The target was the sulfurtransferase TusA from the Terrabacteria group, a small bacterial sulfur carrier. A nanobody was modelled against a site made of the edge of its β-sheet and one face of a neighboring helix.

Target sequence: MNTLDARGLSCPEPVVMLRKAMASQEPAYQIVVDNPTSRENVTRYAEHQGYQVACVEHGGEYTLSITK

Starting nanobody: EVQLQASGGGFVQPGGSLRLSCAASGYIGSLKVMGWFRQAPGKEREFVSAISLRGRPITYYADSVKGRFTISRDNSKNTVYLQMNSLRAEDTATYYCAPSESRILTEDESYYDYWGQGTQVTVSS

Predicted structure:
């Protein structure tokens, strides 16, 4: 599973990155963001696409695990 | 209104194993994460591990226990387990479980509430 790196990006780029990756139609994705706004926007998008989202926080960075 | 019961502690020799259980009851529908923390005498409470309670289980471990401890859950029993292998004297502590209503698995204990009673783990020759 490849981990997408969206740190340093601002709206809408983290969501755009995930959307492009989801063209693969895989059952799981992982993306790293560095702010709460990106965390929430990516989460909402992934859930609207039918995925479940879990989040690990460490050092102010968020790793989102997006699974079906 | 939420009750946590941690159990399974005991006395064990170095290299041994124990399995802790954390059973949740009461008004538990809003809980999204369960965390394990530990506190040795004279030290600050420290994070051990966390697991998501919804969807596919996602886990997070402190570096000091990674590879030796495994967190798991049985949602049909509202119970989370911590399998502790290769125990060391440094693992001696009171172990606490505490849930979070946030979906974020984090070392920051301020995200966790409803702290229950701990269970004692003692590792000594």
């Amino acid at each position: 599973m490849n981990t997408l790196d969206a740190r340093g990006l601002s709206c809408p780029e983290p969501v755009v990155m995930l959307r492009k990756a989801m063209a693969s139609q895989e059952p799981a994705y992982q993306i790293v963001v560095d702010n709460p706004t990106s965390r929430e926007n990516v989460t909402r998008y992934a859930e609207h696409q039918g995925y479940q989202v879990a989040c690990v926080e460490h050092g102010g960075e968020y790793t989102l695990s997006i699974t079906k | 209104e939420v009750q946590l019961q941690a159990s399974g502690g005991g006395f064990v020799q170095p290299g041994g194993s124990l399995r802790l259980s954390c059973a949740a009851s009461g008004y538990i529908g809003s809980l999204k994460v369960m965390g394990w923390f530990r506190q040795a005498p004279g030290k600050e409470r420290e994070f051990v591990s966390a697991i998501s309670l919804r969807g596919r289980p996602i886990t997070y471990y402190a570096d000091s226990v990674k590879g030796r401890f495994t967190i798991s859950r049985d949602n049909s029993k509202n119970t989370v387990y911590l399998q502790m292998n290769s125990l060391r004297a440094e693992d001696t502590a009171t172990y606490y479980c505490a849930p979070s209503e946030s979906r974020i698995l984090t070392e920051d204990e301020s995200y966790y509430d409803y702290w229950g009673q701990g269970t004692q783990v003692t590792v000594s020759s």

None of these nanobodies was made or assayed, so every structure and binding effect here is a computed prediction. Residues are numbered sequentially along each chain, not by an antibody scheme.

At the start, the binder's CDR3 lay along the sheet edge. Its Leu105 made backbone hydrogen bonds with target Cys55 and Glu57 and rested against Val56. Around it, binder Arg103 met target Thr43 and formed a salt bridge with Glu47, binder Ile104 touched target Arg39, Cys55 and Glu57, and binder Thr106 hydrogen-bonded to target Glu57. In CDR2, Arg56 leaned on target Thr67, and Ile58 on target Ala54 and Ser65. Framework Tyr60 covered target Val56 and hydrogen-bonded to target His58. Every replacement below was made in the binder, on the running best.

Changing glutamate 107 to aspartate in CDR3 greatly reduced predicted binding. The glutamate had only grazed target His58, yet with the same charge on a shorter side chain, the nanobody could not be placed reliably. So faint a contact does not explain the loss.

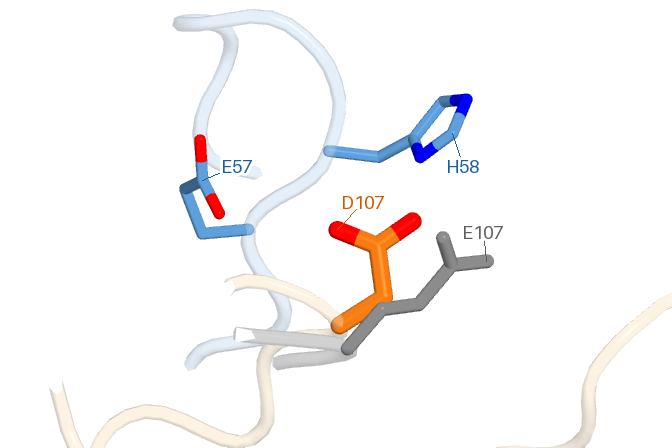
Glutamate 107 to aspartate near target Glu57 and His58, with the old side chain gray, the new one orange and target residues blue. These views use one predicted model apiece and draw its polar contacts as dashes; the text counts only contacts that most of the models share.

Replacing arginine 56 with aspartate, isoleucine 58 with arginine and leucine 105 with glutamate was computed to be strongly unfavorable. No dependable complex emerged. Putting charges where hydrocarbon had met target Ala54 and Val56 may have been costly, though the charge reversal beside target Thr67 could also have contributed.

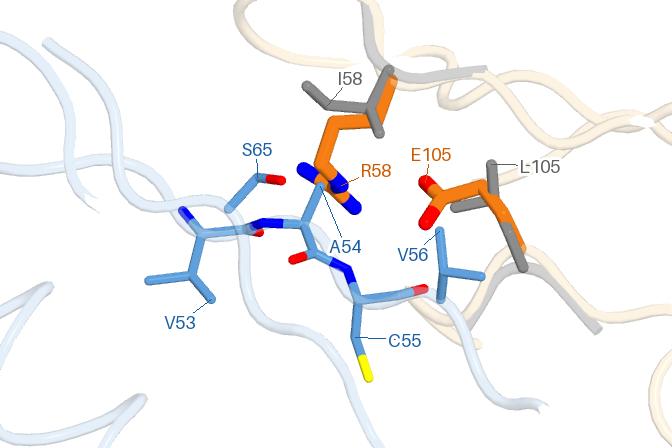
Leucine 105 to glutamate and isoleucine 58 to arginine, overlaid on the earlier pose by target Ala54, Val56 and Ser65.

With leucine 105 to tyrosine alone, predicted binding fell sharply. The leucine had sat on target Val56 in the middle of the backbone pairing, and the tyrosine design had no well-defined position. A long, rigid ring probably could not fit there while the backbones stayed aligned.

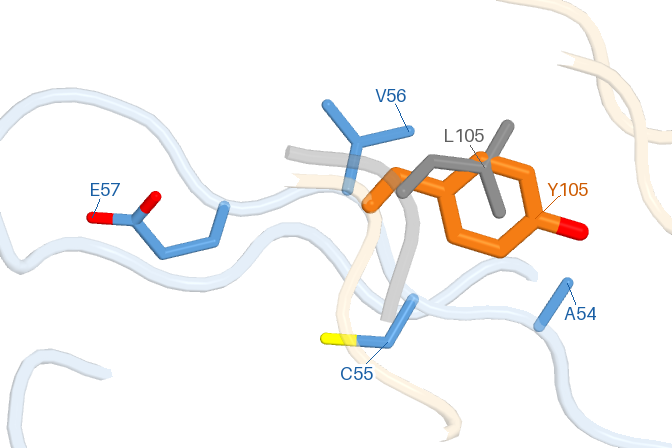
Leucine 105 to tyrosine, overlaid on the earlier pose along target Ala54 through Glu57.

A design combining isoleucine 58 to proline, leucine 105 to lysine and threonine 106 to glutamate had much reduced predicted binding. It found no convincing docking arrangement. Any of the three could have been responsible: proline constrains CDR2, lysine brings charge to target Val56, and glutamate would face the like-charged target Glu57.

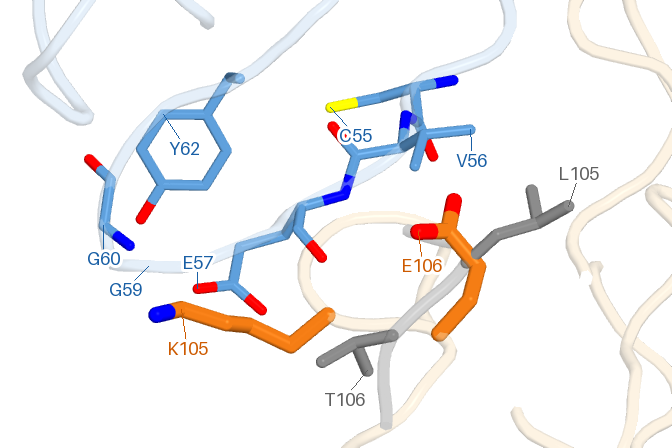
Leucine 105 to lysine and threonine 106 to glutamate, overlaid on the earlier pose near target Cys55, Val56 and Glu57.

Glycine 55 to arginine, isoleucine 58 to leucine and glutamate 107 to leucine were together computed to be unfavorable. The nanobody bound in a different pose in the model. Its residue 58 left target Ala54 and Ser65 for Asp5 and Val32, while binder Arg55 and Leu107 brushed target Arg7 and Asn2, respectively. With the whole binder shifted, little could be inferred about any one replacement.

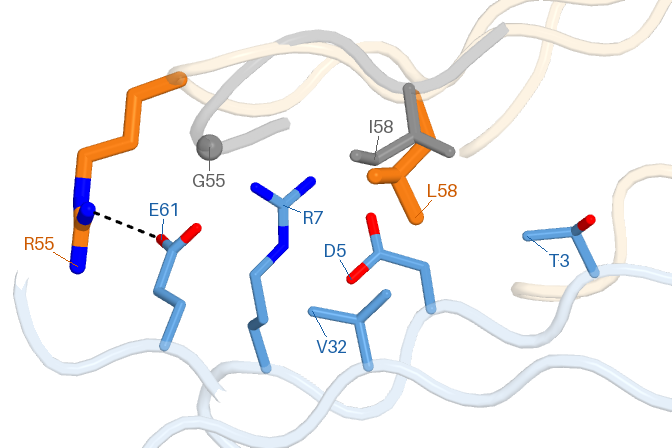
Isoleucine 58 to leucine and glycine 55 to arginine near target Asp5, Arg7 and Val32, with the old binder overlaid on the new pose.

Changing isoleucine 58 to valine in CDR2 improved predicted binding, and this design became the running best. Valine stayed against target Ala54 but no longer packed against Ser65. A compact hydrophobic group is a reasonable partner for alanine's methyl, although the contacts alone do not show why it did better.

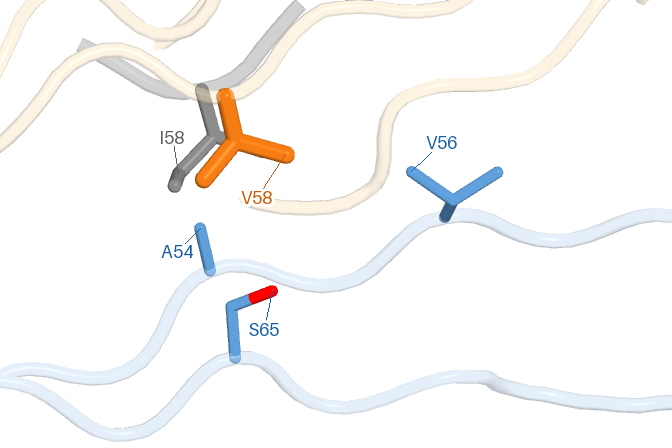
Isoleucine 58 to valine beside target Ala54, Val56 and Ser65.

On that background, glycine 55 to histidine, threonine 59 to tryptophan and leucine 105 to asparagine greatly reduced predicted binding. Binder Gly55 had been making a backbone hydrogen bond to target Gln52, while binder Thr59 skimmed the target Val56 on which Leu105 rested. Afterward, the placement was uncertain. Losing leucine's nonpolar surface is a plausible cause, but it cannot be separated from the added bulk in CDR2.

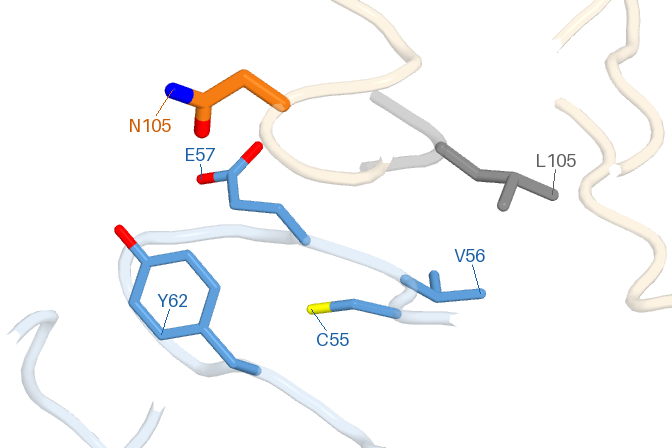
Leucine 105 to asparagine, overlaid on the earlier pose near target Cys55, Val56, Glu57 and Tyr62.

Leucine 105 to glycine was computed to be highly unfavorable. The model no longer settled on a binding mode. Glycine has the backbone groups needed to pair with target Cys55 and Glu57, which suggests that the side chain mattered too, by covering target Val56 or limiting the loop's flexibility.

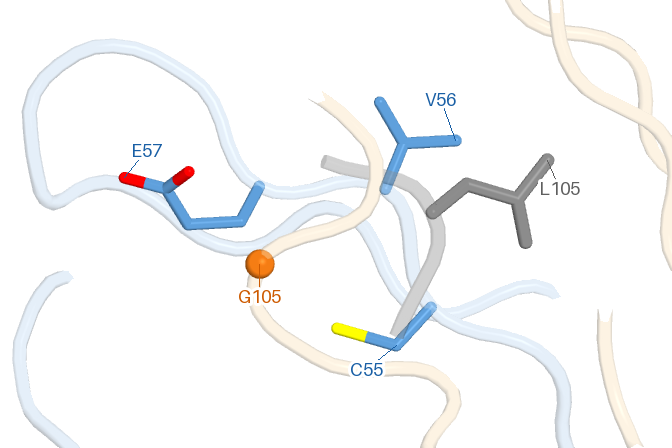
Leucine 105 to glycine, overlaid on the earlier pose beside target Cys55, Val56 and Glu57.

Arginine 103 to glutamine in CDR3 improved predicted binding and was carried forward with Val58. The salt bridge to target Glu47 was given up. In exchange, glutamine settled against target Val53 and Ala54, and its backbone hydrogen-bonded with that of target Cys55. Extending the strand pairing was apparently worth more than the ion pair, which often contributes little when exposed to water.

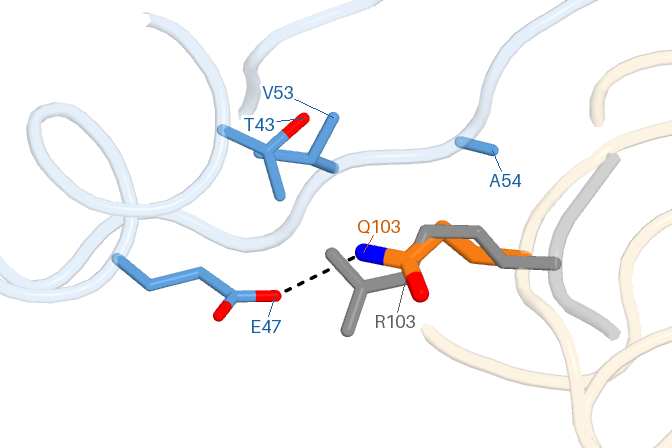
Arginine 103 to glutamine among target Thr43, Glu47, Val53 and Ala54.

Changing valine 58 to histidine reduced predicted binding substantially. Histidine still met target Ala54, and binder Ile104 gained contact with target Glu57. However, the binder lost the hydrogen bond from Gly55 to target Gln52, along with the packing of Arg56 on target Thr67 and of Gln103 on target Val53. The flat, polar ring may have nudged both loops out of position.

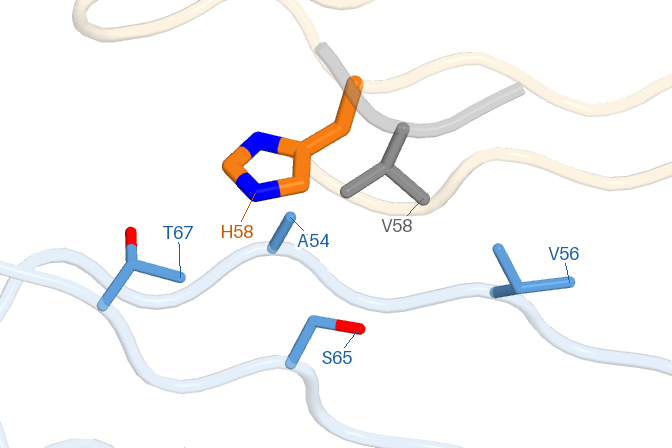
Valine 58 to histidine near target Ala54, Val56, Ser65 and Thr67.

The combination of glycine 55 to serine, threonine 59 to arginine and isoleucine 104 to tyrosine was computed to be very unfavorable. Previously, binder Gly55 had bonded to target Gln52 and Ile104 had lain against target Arg39; now no trustworthy complex formed. Crowding at either spot was possible, as was an effect of the new charge.

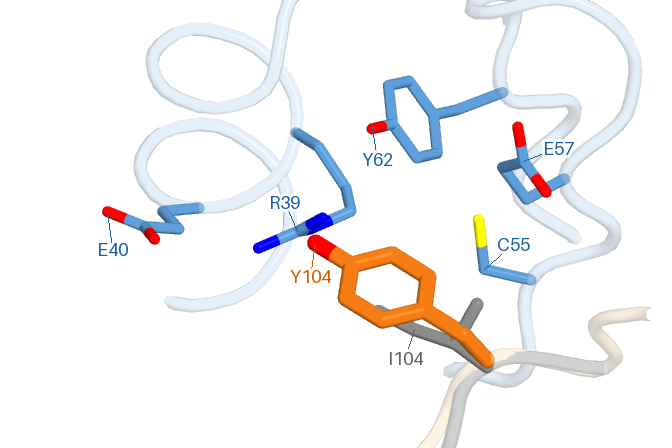
Isoleucine 104 to tyrosine, overlaid on the earlier pose near target Arg39, Cys55 and Glu57.

Glycine 55 to lysine, on its own, strongly reduced predicted binding. The backbone hydrogen bond to target Gln52 gave way to a glancing touch, and binder Gln103 came off target Val53. Glycine can adopt backbone shapes that other residues resist, and CDR2 may have needed one to approach Gln52.

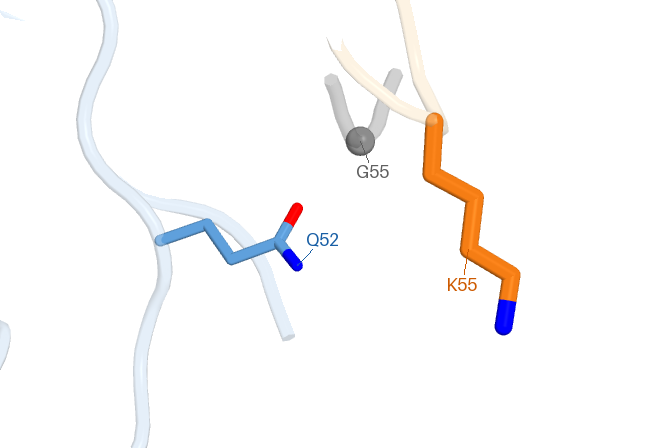
Glycine 55 to lysine beside target Gln52.

Tyrosine 111 to tryptophan in CDR3 left predicted binding essentially unchanged and was not kept. Tyrosine had no consistent contact with the target, and the larger ring only just reached target Arg39. The position seemed too peripheral for this exchange to matter.

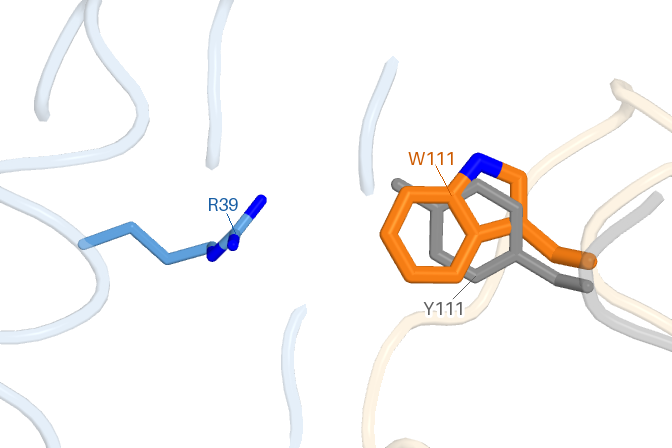
Tyrosine 111 to tryptophan near target Arg39.

For threonine 106 to isoleucine, the computed effect was severely unfavorable. Threonine had hydrogen-bonded to target Glu57, and the new design could not be docked with any certainty. Both residues branch at the β-carbon, but isoleucine is larger and has no hydroxyl, so it probably left the carboxylate facing hydrocarbon.

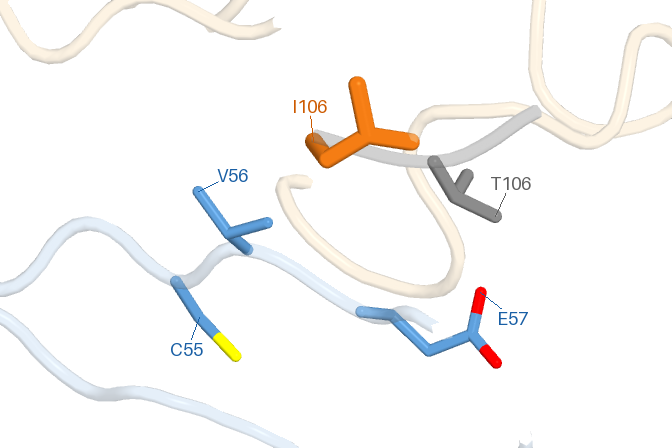
Threonine 106 to isoleucine, overlaid on the earlier pose by target Cys55, Val56 and Glu57.

Changing leucine 105 to valine reduced predicted binding by a wide margin. Valine kept the backbone bonds and the contact with target Val56, and binder Ile104 picked up target Glu57. The losses lay elsewhere: binder Gly55 let go of target Gln52, and Gln103 lost both target Val53 and its backbone bond with Cys55. A shorter side chain branching nearer the backbone may have tilted the paired segment.

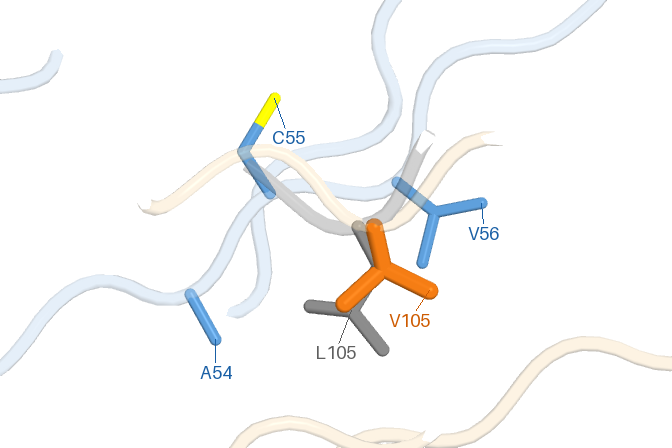
Leucine 105 to valine beside target Ala54, Cys55 and Val56.

Isoleucine 28 to threonine in CDR1, with arginine 54 to isoleucine and arginine 56 to glycine in CDR2, improved predicted binding, and all three entered the running best. Binder residue 28 had no steady target contact before or after, and Ile54 lightly touched target Val53 as well as the Gln52 that arginine had grazed. Binder Gly56 traded packing on target Thr67 for a backbone hydrogen bond to it, and Gln103 gained a hydrogen bond to the backbone of target Val53. Shedding two long, charged side chains perhaps let CDR2 sit closer, but no replacement was tested alone.

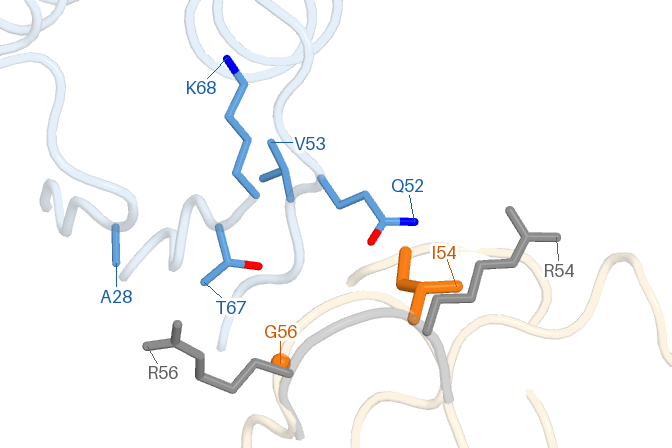
Arginine 56 to glycine and arginine 54 to isoleucine near target Gln52, Val53 and Thr67.

With valine 58 to leucine, predicted binding was about unchanged, so valine stayed. By now valine only skimmed target Ala54, Val56 and Ser65, whereas leucine pressed against all of them and Cys55. There was evidently room for a larger aliphatic group, but the extra contact brought no computed gain.

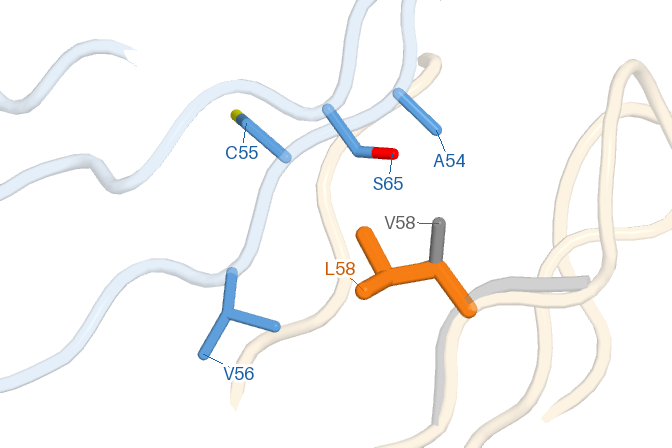
Valine 58 to leucine among target Ala54, Cys55, Val56 and Ser65.

The best design overall carried isoleucine 28 to threonine, arginine 54 to isoleucine, arginine 56 to glycine, isoleucine 58 to valine and arginine 103 to glutamine. Its predicted binding was greatly improved over the start, and its interface was modelled with confidence.

Final nanobody: EVQLQASGGGFVQPGGSLRLSCAASGYTGSLKVMGWFRQAPGKEREFVSAISLIGGPVTYYADSVKGRFTISRDNSKNTVYLQMNSLRAEDTATYYCAPSESQILTEDESYYDYWGQGTQVTVSS

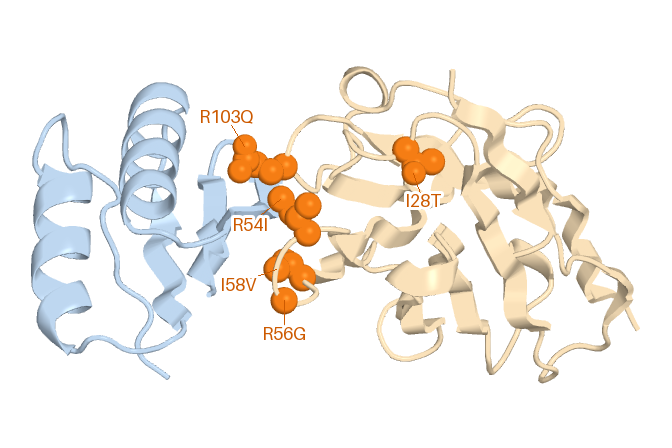
The whole final complex, with the target pale blue, the binder pale orange and side chains that differ from the start as orange spheres.

The predictions favored a binder whose CDR3 pairs, backbone to backbone, with target Cys55 and Glu57. Glutamine at binder position 103 extended that pairing and, in the final model, also hydrogen-bonded to target Glu47 and Val53. Binder Ile104 supplied packing against target Arg39 and Cys55, though it was never varied alone. Position 105 favored leucine over target Val56, and position 106 favored threonine's hydroxyl beside target Glu57.

Alongside that strand, the predictions favored a compact CDR2, with Gly55 and Gly56 offering their backbones to target Gln52 and Thr67 and an aliphatic valine or leucine at 58. The unvaried framework Tyr60 held target Val56 and His58. The single replacements to avoid, by these computations, were lysine at 55, histidine at 58, tyrosine, glycine or valine at 105, isoleucine at 106 and aspartate at 107.